A proline in an exposed loop, flanked by helices on one side and strands on the other, marks the antibody's site on this target, a putative transcriptional regulator from unclassified Candidatus Bathyarchaeota. Every structure and binding outcome here comes from computation, not experiment.

Target sequence: MIRVIESLLQGLHGPIILWLLRQAPLHGYGLMKELSRLTGRNLGPSIVYPFLHRLEENDLVESIWVRHEGRSRRYYSLTKKGEALLKRIRYLFHNRLSEVLNDFLSEESS

Starting antibody Fv: VH: QVQLVQSGAEVKKPGASVKVSCKAFGYDFAEHALHWVRQAPGQGLEWVGWILPIIAKTWYAQKFQGRVTMTRDTSISTAYMELSRLRSDDTAVYYCARWRSIKTPPLDSWGQGTMVTVSS VL: DIQMTQSPSSVSASVGDRVTIACQASQYISDNLNWYQQRPGKAPQLLIYKASTLQSGVPSRFSGSGSGTDFTLTINSLQPEDFATYYCQQGFDIPYTFGGGTKLEIK

Modelled complex:
Amino acid sequence: MIRVIESLLQGLHGPIILWLLRQAPLHGYGLMKELSRLTGRNLGPSIVYPFLHRLEENDLVESIWVRHEGRSRRYYSLTKKGEALLKRIRYLFHNRLSEVLNDFLSEESS
Amino acid sequence: QVQLVQSGAEVKKPGASVKVSCKAFGYDFAEHALHWVRQAPGQGLEWVGWILPIIAKTWYAQKFQGRVTMTRDTSISTAYMELSRLRSDDTAVYYCARWRSIKTPPLDSWGQGTMVTVSS
Amino acid sequence: DIQMTQSPSSVSASVGDRVTIACQASQYISDNLNWYQQRPGKAPQLLIYKASTLQSGVPSRFSGSGSGTDFTLTINSLQPEDFATYYCQQGFDIPYTFGGGTKLEIK
């Protein structure tokens, strides 16, 4: 059973979404596709959209409905609070977890 | 087929403002980020910021915070960059360029550039 | 901000030569590196993205390699039209900074 891997990936959904939205605002389908690609999992709307709602409830992301060429899409972007949290996550990875993460990223795993 | 056409050269005095336009052809203007990059004479490329036209979301390099404003008019597929309180070291060619996607998207189409000269 | 360092700042070479240009990022950027060519008096043009993927229409004599922090642009069998300045740019995090450029001149 690979529950450690599942827990790791599930814990990274938030940080990855924040990282994606730091680069550009995205609609929900775009976030779902990129999150699935980056984690190697088939993440559908039933998992991703409730998570996006929780991020919005915590003021980490914000969204706007936009109609363009007959389609309505909900675009998500980082709030200032979301940017600050991402900065703290980057600090954690670079300054607290770096020894472990650098070892994990080594090409020569035993 | 993708084309970005910029407004003409400008000569300004220190303290003035300039507004450069960038009209897009051949793609869905609203759905692709548009970046602004400048190049002082004989110098390298410097990233100014970007706008995503569909939601008018912007991000500016810290150096330009408070002096630059990026806007757009999606009805005419045109982006604008306004730089205020001009100084002589703002003399540069200003480019608009299209960014296609969120993955290290290249600036795959560039405008011809707009020379902005700031002199007393 | 992620600082991008290019070397050399200029290089002189002959038609037919192999030229290598280096670009180093101040922190990890995965493969998020683009290369641009700028001919005198012209706007930059995309050559390579994602470190090693050639843009459509770019001759196969251009190649890119690298990952992490160290990247290389290689031009095999230099042609007269390759006279230009070359810039790297990281696409990993805002602001999307450029290297200082490498000017390629014919001997």

Numbering runs sequentially along each chain. Antibody residues are marked heavy or light, and unmarked residues belong to the target. At the start, heavy CDR-H2 covers that proline, P25, and the strand residues I64, V66 and Y75. CDR-H1 meets H68 and R73, CDR-H3 reaches L26 and R37, and light CDR-L3 faces R22 and R90.

## Heavy W59

What does heavy W59->R do in CDR-H2?

It is predicted to impair binding, so the starting design remains the parent, the best design so far. The tryptophan only grazes R22 and E83, and with arginine the model cannot place the antibody reliably. A positive charge near R22 may be unwelcome, but such faint contacts do not settle the cause.

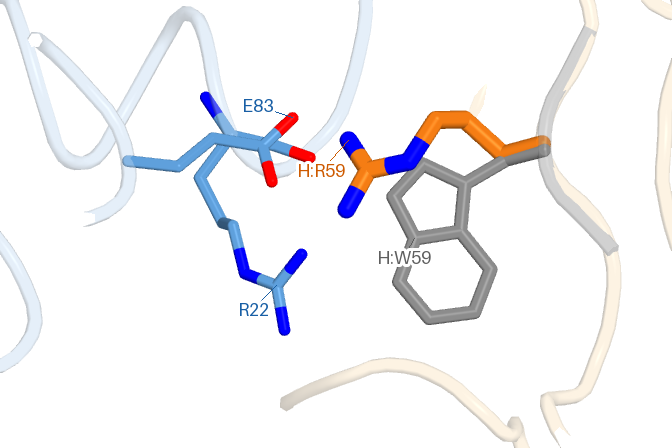
Heavy W59->R laid onto the parent's pose near R22 and E83, with the old side chain gray, the new one orange and target residues blue. Dashes in these pictures mark polar contacts in a single prediction; the discussion ignores those that don't recur across predictions.

## Heavy K103

How does the charge reversal heavy K103->E fare in CDR-H3?

Predicted affinity is much higher, and this variant becomes the parent. The lysine lies against the positive R37, whereas the glutamate lies against E34. Elsewhere, light F92 gains contact with W19, light D93 hydrogen-bonds to Q23, and light K50 comes near R37. Because the swap trades one like-charge pairing for another, simple charge relief is an incomplete explanation; the new light-chain contacts may contribute.

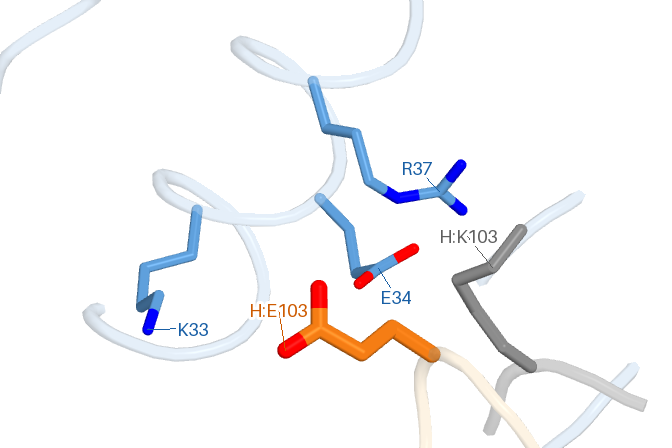
Heavy K103->E beside K33, E34 and R37.

## Light D93

What follows when light D93->E lengthens an acid in CDR-L3?

The modelled interface deteriorates, and the aspartate stays. It forms salt bridges with R22 and R90 and a hydrogen bond with Q23. Glutamate keeps only the R90 bridge, and light I94 loses its backbone hydrogen bond to Q23. The charge is unchanged, so the extra methylene probably moves the carboxylate out of register.

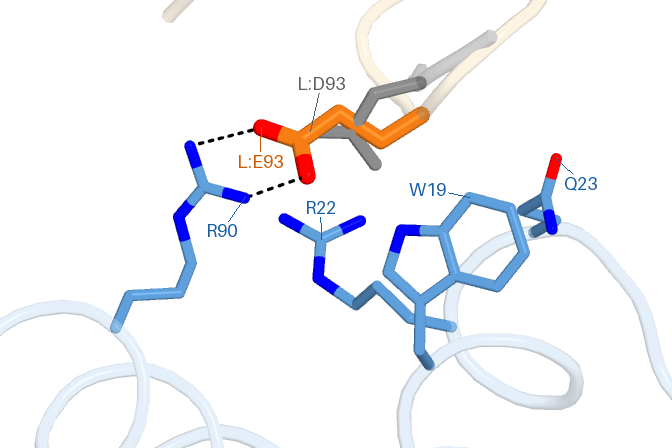
Light D93->E among W19, R22, Q23 and R90.

## Heavy E103

What happens when heavy E103->L puts a hydrophobic residue in CDR-H3?

This variant is a poorer predicted binder and is set aside. Leucine keeps the contact with E34, removes the like-charge pairing and also reaches L20 and L26. However, light I94 stops packing against R22, and light Y96 loses its hydrogen bond to Q23. Those losses may outweigh the local gain.

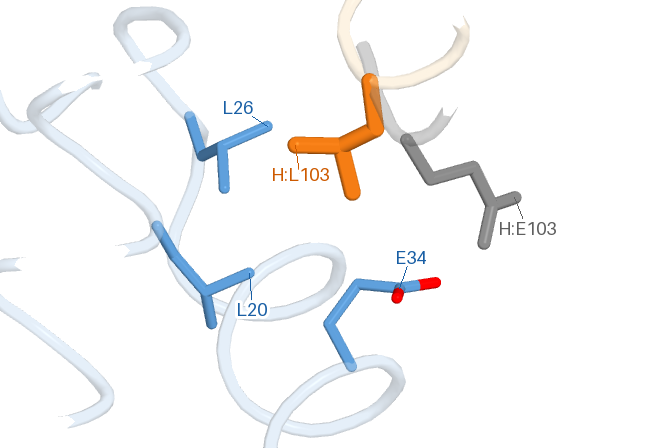
Heavy E103->L near L20, L26 and E34, with the parent laid onto the variant's pose.

## Heavy L52

Does heavy L52->I, an exchange of isomers in CDR-H2, matter?

By the model, the variant is far less likely to bind, so leucine is retained. Leucine rests against both P25 and Y75, while the isoleucine variant has no dependable pose. Isoleucine branches closer to the backbone and may fit poorly where the target's loop meets its strand.

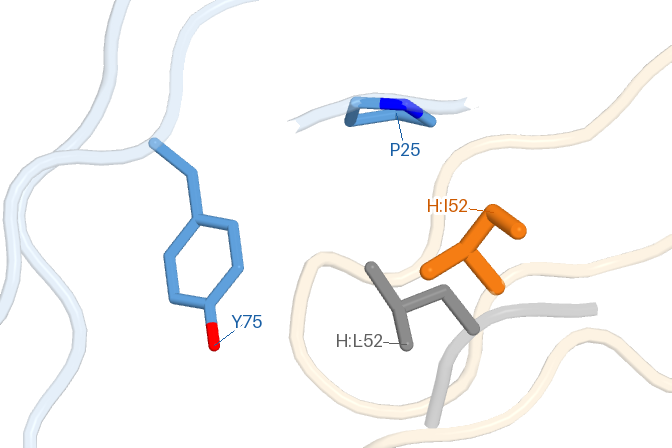
Heavy L52->I beside P25 and Y75.

## An aromatic at light 93

How does light D93->Y affect CDR-L3?

Predicted affinity is lower, and the parent stands. Tyrosine contacts W19, R22, L86 and R90 and hydrogen-bonds to R22, but gives up the aspartate's salt bridges and its bond to Q23. Q23 also loses hydrogen bonds to light I94 and light Y96 while gaining one to the backbone of light F92. New packing, of heavy W99 against A24 and heavy I102 against Q23, apparently cannot repay the disturbed polar network.

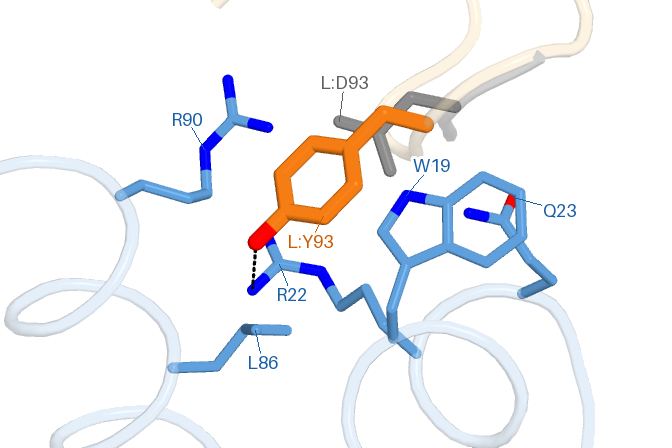
Light D93->Y among W19, R22, Q23, L86 and R90.

## Heavy A33

What comes of enlarging a CDR-H1 side chain with heavy A33->L?

The swap is predicted to improve binding and is carried forward. Alanine makes no lasting contact with the target, whereas leucine reaches A24, next to the central proline. The longer nonpolar side chain plausibly fills space left open beside this small loop residue.

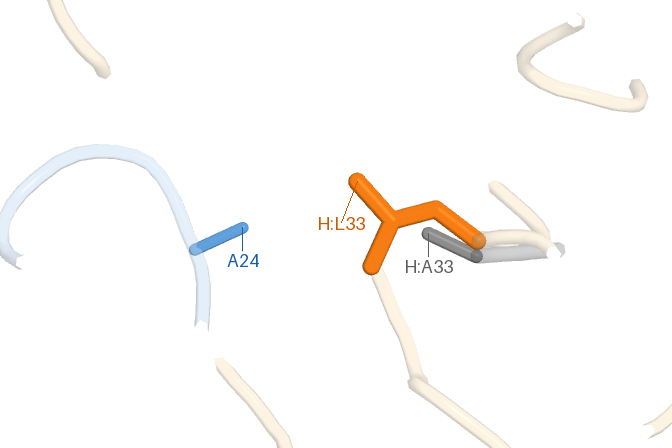
Heavy A33->L facing A24.

## Heavy P105

What is the effect of heavy P105->R in CDR-H3?

The modelled interface improves, making this variant the parent. Proline has no consistent target contact, and arginine only brushes W19, L20 and Q23. These touches hardly explain the gain. Removing proline's backbone constraint might let the loop settle differently, but that is conjecture.

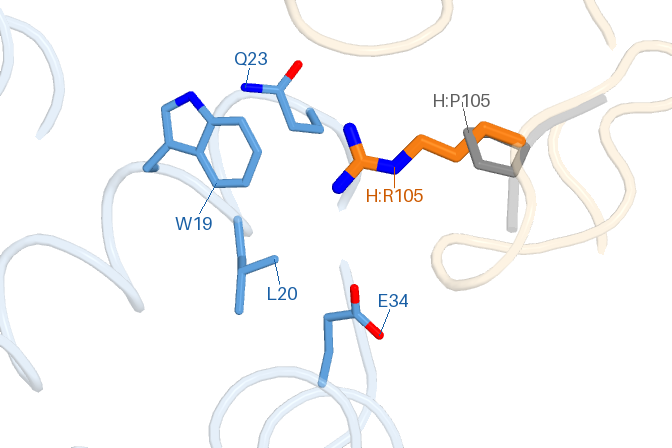
Heavy P105->R near W19, L20, Q23 and E34.

## Heavy E31

How does the design respond when heavy E31->M removes a CDR-H1 charge?

Predicted affinity is about the same, and the parent keeps its glutamate. That residue lies against H68 and forms a salt bridge with R73; methionine touches both without the charge pairing. Either the bridge contributes little or the new packing offsets its loss.

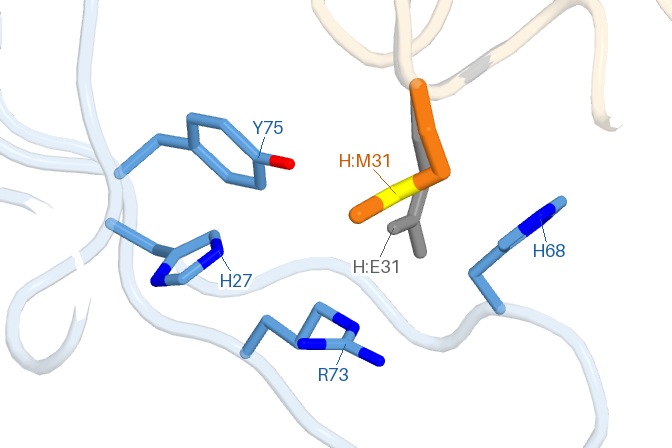
Heavy E31->M with H27, H68, R73 and Y75.

## Light 93 in a different parent

With heavy L33 and heavy R105 in place, what does light D93->Y do?

It is again predicted to impair binding and is not kept. The ring lies against W19, R22, Q23 and R90 and hydrogen-bonds to R22, replacing the aspartate's salt bridges and its hydrogen bond to Q23. The same outcome in two parents suggests that this basic patch favors a short acid over broad aromatic contact.

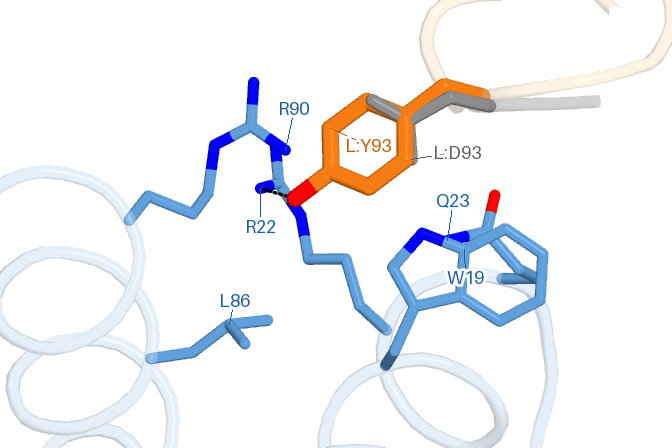
Light D93->Y beside W19, R22, Q23, L86 and R90.

## Heavy L33

Where does heavy L33->V, a shorter side chain in CDR-H1, leave the design?

Predicted binding hardly changes, and leucine stays. Valine only skims A24, where leucine makes firm contact, but heavy R105 now settles against W19. That gain may compensate for the shorter reach.

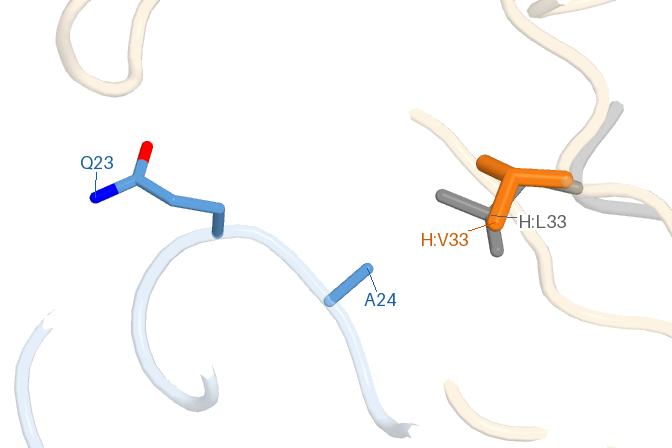
Heavy L33->V near Q23 and A24.

## A branched side chain at heavy 31

What does heavy E31->L bring to CDR-H1?

The variant is a comparable predicted binder and does not replace the parent. Leucine holds on to H68 but loses the glutamate's link to R73. Taken with the methionine variant, this suggests the salt bridge is dispensable, as ion pairs competing with water often are.

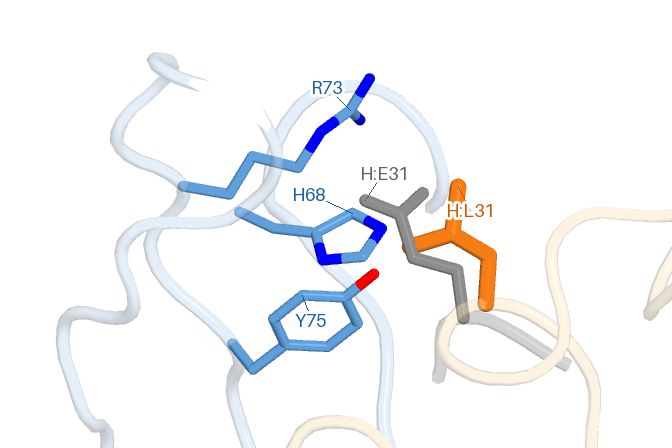
Heavy E31->L beside H68, R73 and Y75.

## Heavy I54

What happens when heavy I54->V trims a carbon from CDR-H2?

The modelled interface holds roughly steady, and the parent is unchanged. Valine meets V66, H68 and Y75 just as isoleucine does. This strand surface seems to accept either branched hydrophobic residue.

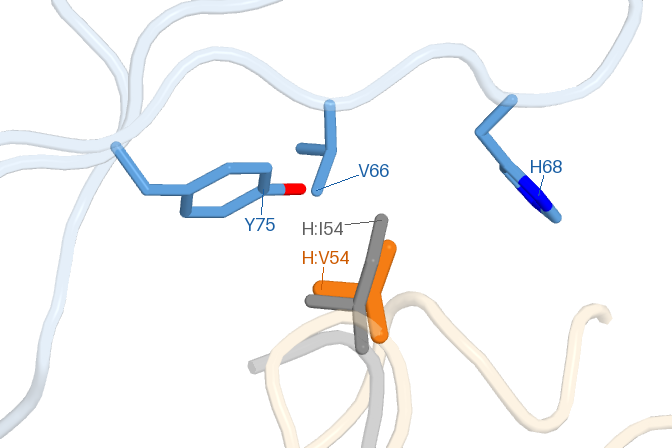
Heavy I54->V against V66, H68 and Y75.

## Lysine at heavy 103

How does heavy E103->K, restoring the starting residue in CDR-H3, fare now?

Predicted affinity is essentially level, and glutamate is kept. The lysine contacts R37 where the glutamate sits near E34, and heavy R105 gains packing against W19. The large earlier advantage of glutamate therefore appears to depend on context. Heavy L33 and heavy R105 may cushion the reversal, though no variant separates their roles in this.

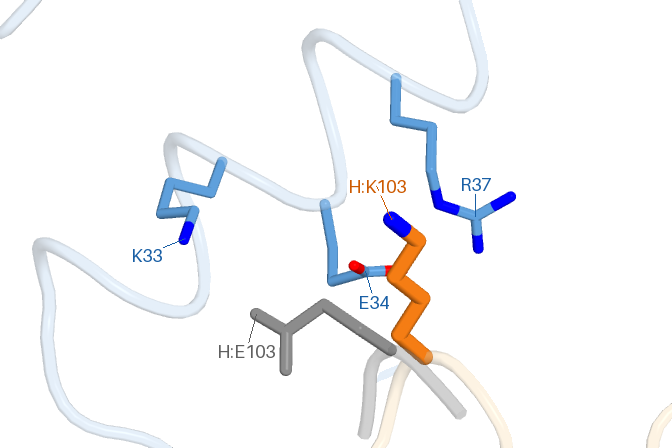
Heavy E103->K near K33, E34 and R37.

## Light I94

What does an aromatic ring do in CDR-L3, through light I94->F?

By the model, the variant is about as likely to bind, so isoleucine remains. Phenylalanine preserves the packing and backbone hydrogen bond with R22, but exchanges the backbone bond to Q23 for packing. Heavy W59 gains contact with R22, heavy E103 meets R37, and light K50 is no longer near R37. Meanwhile, heavy D28 loses its packing with H68, as does light F92 with W19. The gains and losses seem to cancel.

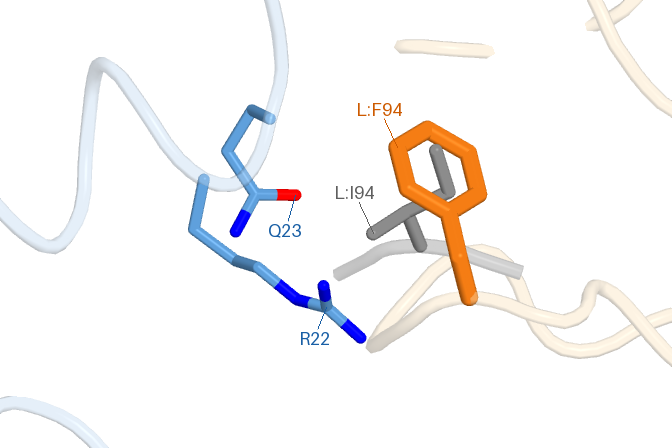
Light I94->F beside R22 and Q23.

## Heavy I102

How does the added bulk of heavy I102->F play out in CDR-H3?

Predicted binding is little changed, and the swap is not adopted. Isoleucine contacts L20, Q23, L26 and E34. Phenylalanine keeps these and adds A24, while heavy E103 gains contact with R37. Heavy W99 loses A24, however, so the ring may simply take over a neighbor's surface.

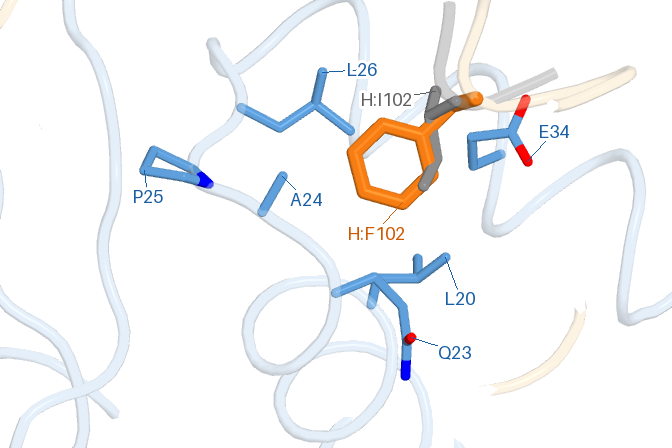
Heavy I102->F among L20, Q23, A24, P25, L26 and E34.

## The resulting design

The best design carries heavy A33->L, heavy K103->E and heavy P105->R. It is a far better predicted binder than the start, and its interface is modelled with confidence.

Final sequence: VH: QVQLVQSGAEVKKPGASVKVSCKAFGYDFAEHLLHWVRQAPGQGLEWVGWILPIIAKTWYAQKFQGRVTMTRDTSISTAYMELSRLRSDDTAVYYCARWRSIETRPLDSWGQGTMVTVSS VL: DIQMTQSPSSVSASVGDRVTIACQASQYISDNLNWYQQRPGKAPQLLIYKASTLQSGVPSRFSGSGSGTDFTLTINSLQPEDFATYYCQQGFDIPYTFGGGTKLEIK

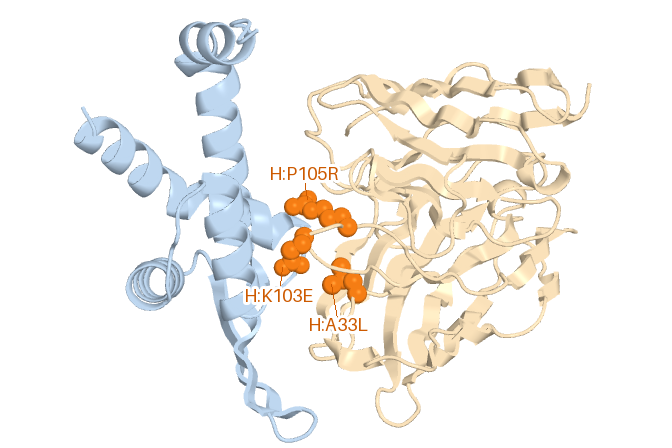
The whole final complex, with the target pale blue, the antibody pale orange and the side chains that differ from the start as orange spheres.

## What the target wants

The predictions favor nonpolar cover over A24, P25 and the neighboring strands, supplied by heavy L33, heavy W50, heavy L52, heavy I54, heavy I55 and heavy W99. Shape seems crucial at heavy 52, where leucine is strongly preferred to isoleucine. At heavy 33, leucine outperforms alanine, and valine does about as well as leucine; heavy 54 also accepts valine.

At R22, Q23 and R90, the predictions favor aspartate at light 93, supported by hydrogen bonds from light Y96 and the backbone of light I94. In CDR-H3 they prefer arginine to proline at heavy 105, for unclear reasons, and glutamate at heavy 103, although lysine matches it in the final background. Heavy 31 tolerates methionine or leucine, and heavy 102 and light 94 tolerate phenylalanine, all without clear gain.

The swaps to avoid, by the model, are isoleucine at heavy 52, arginine at heavy 59, leucine at heavy 103, and glutamate or tyrosine at light 93. Extra packing appears to be a poor trade when it costs the light chain's polar network around R22 and Q23.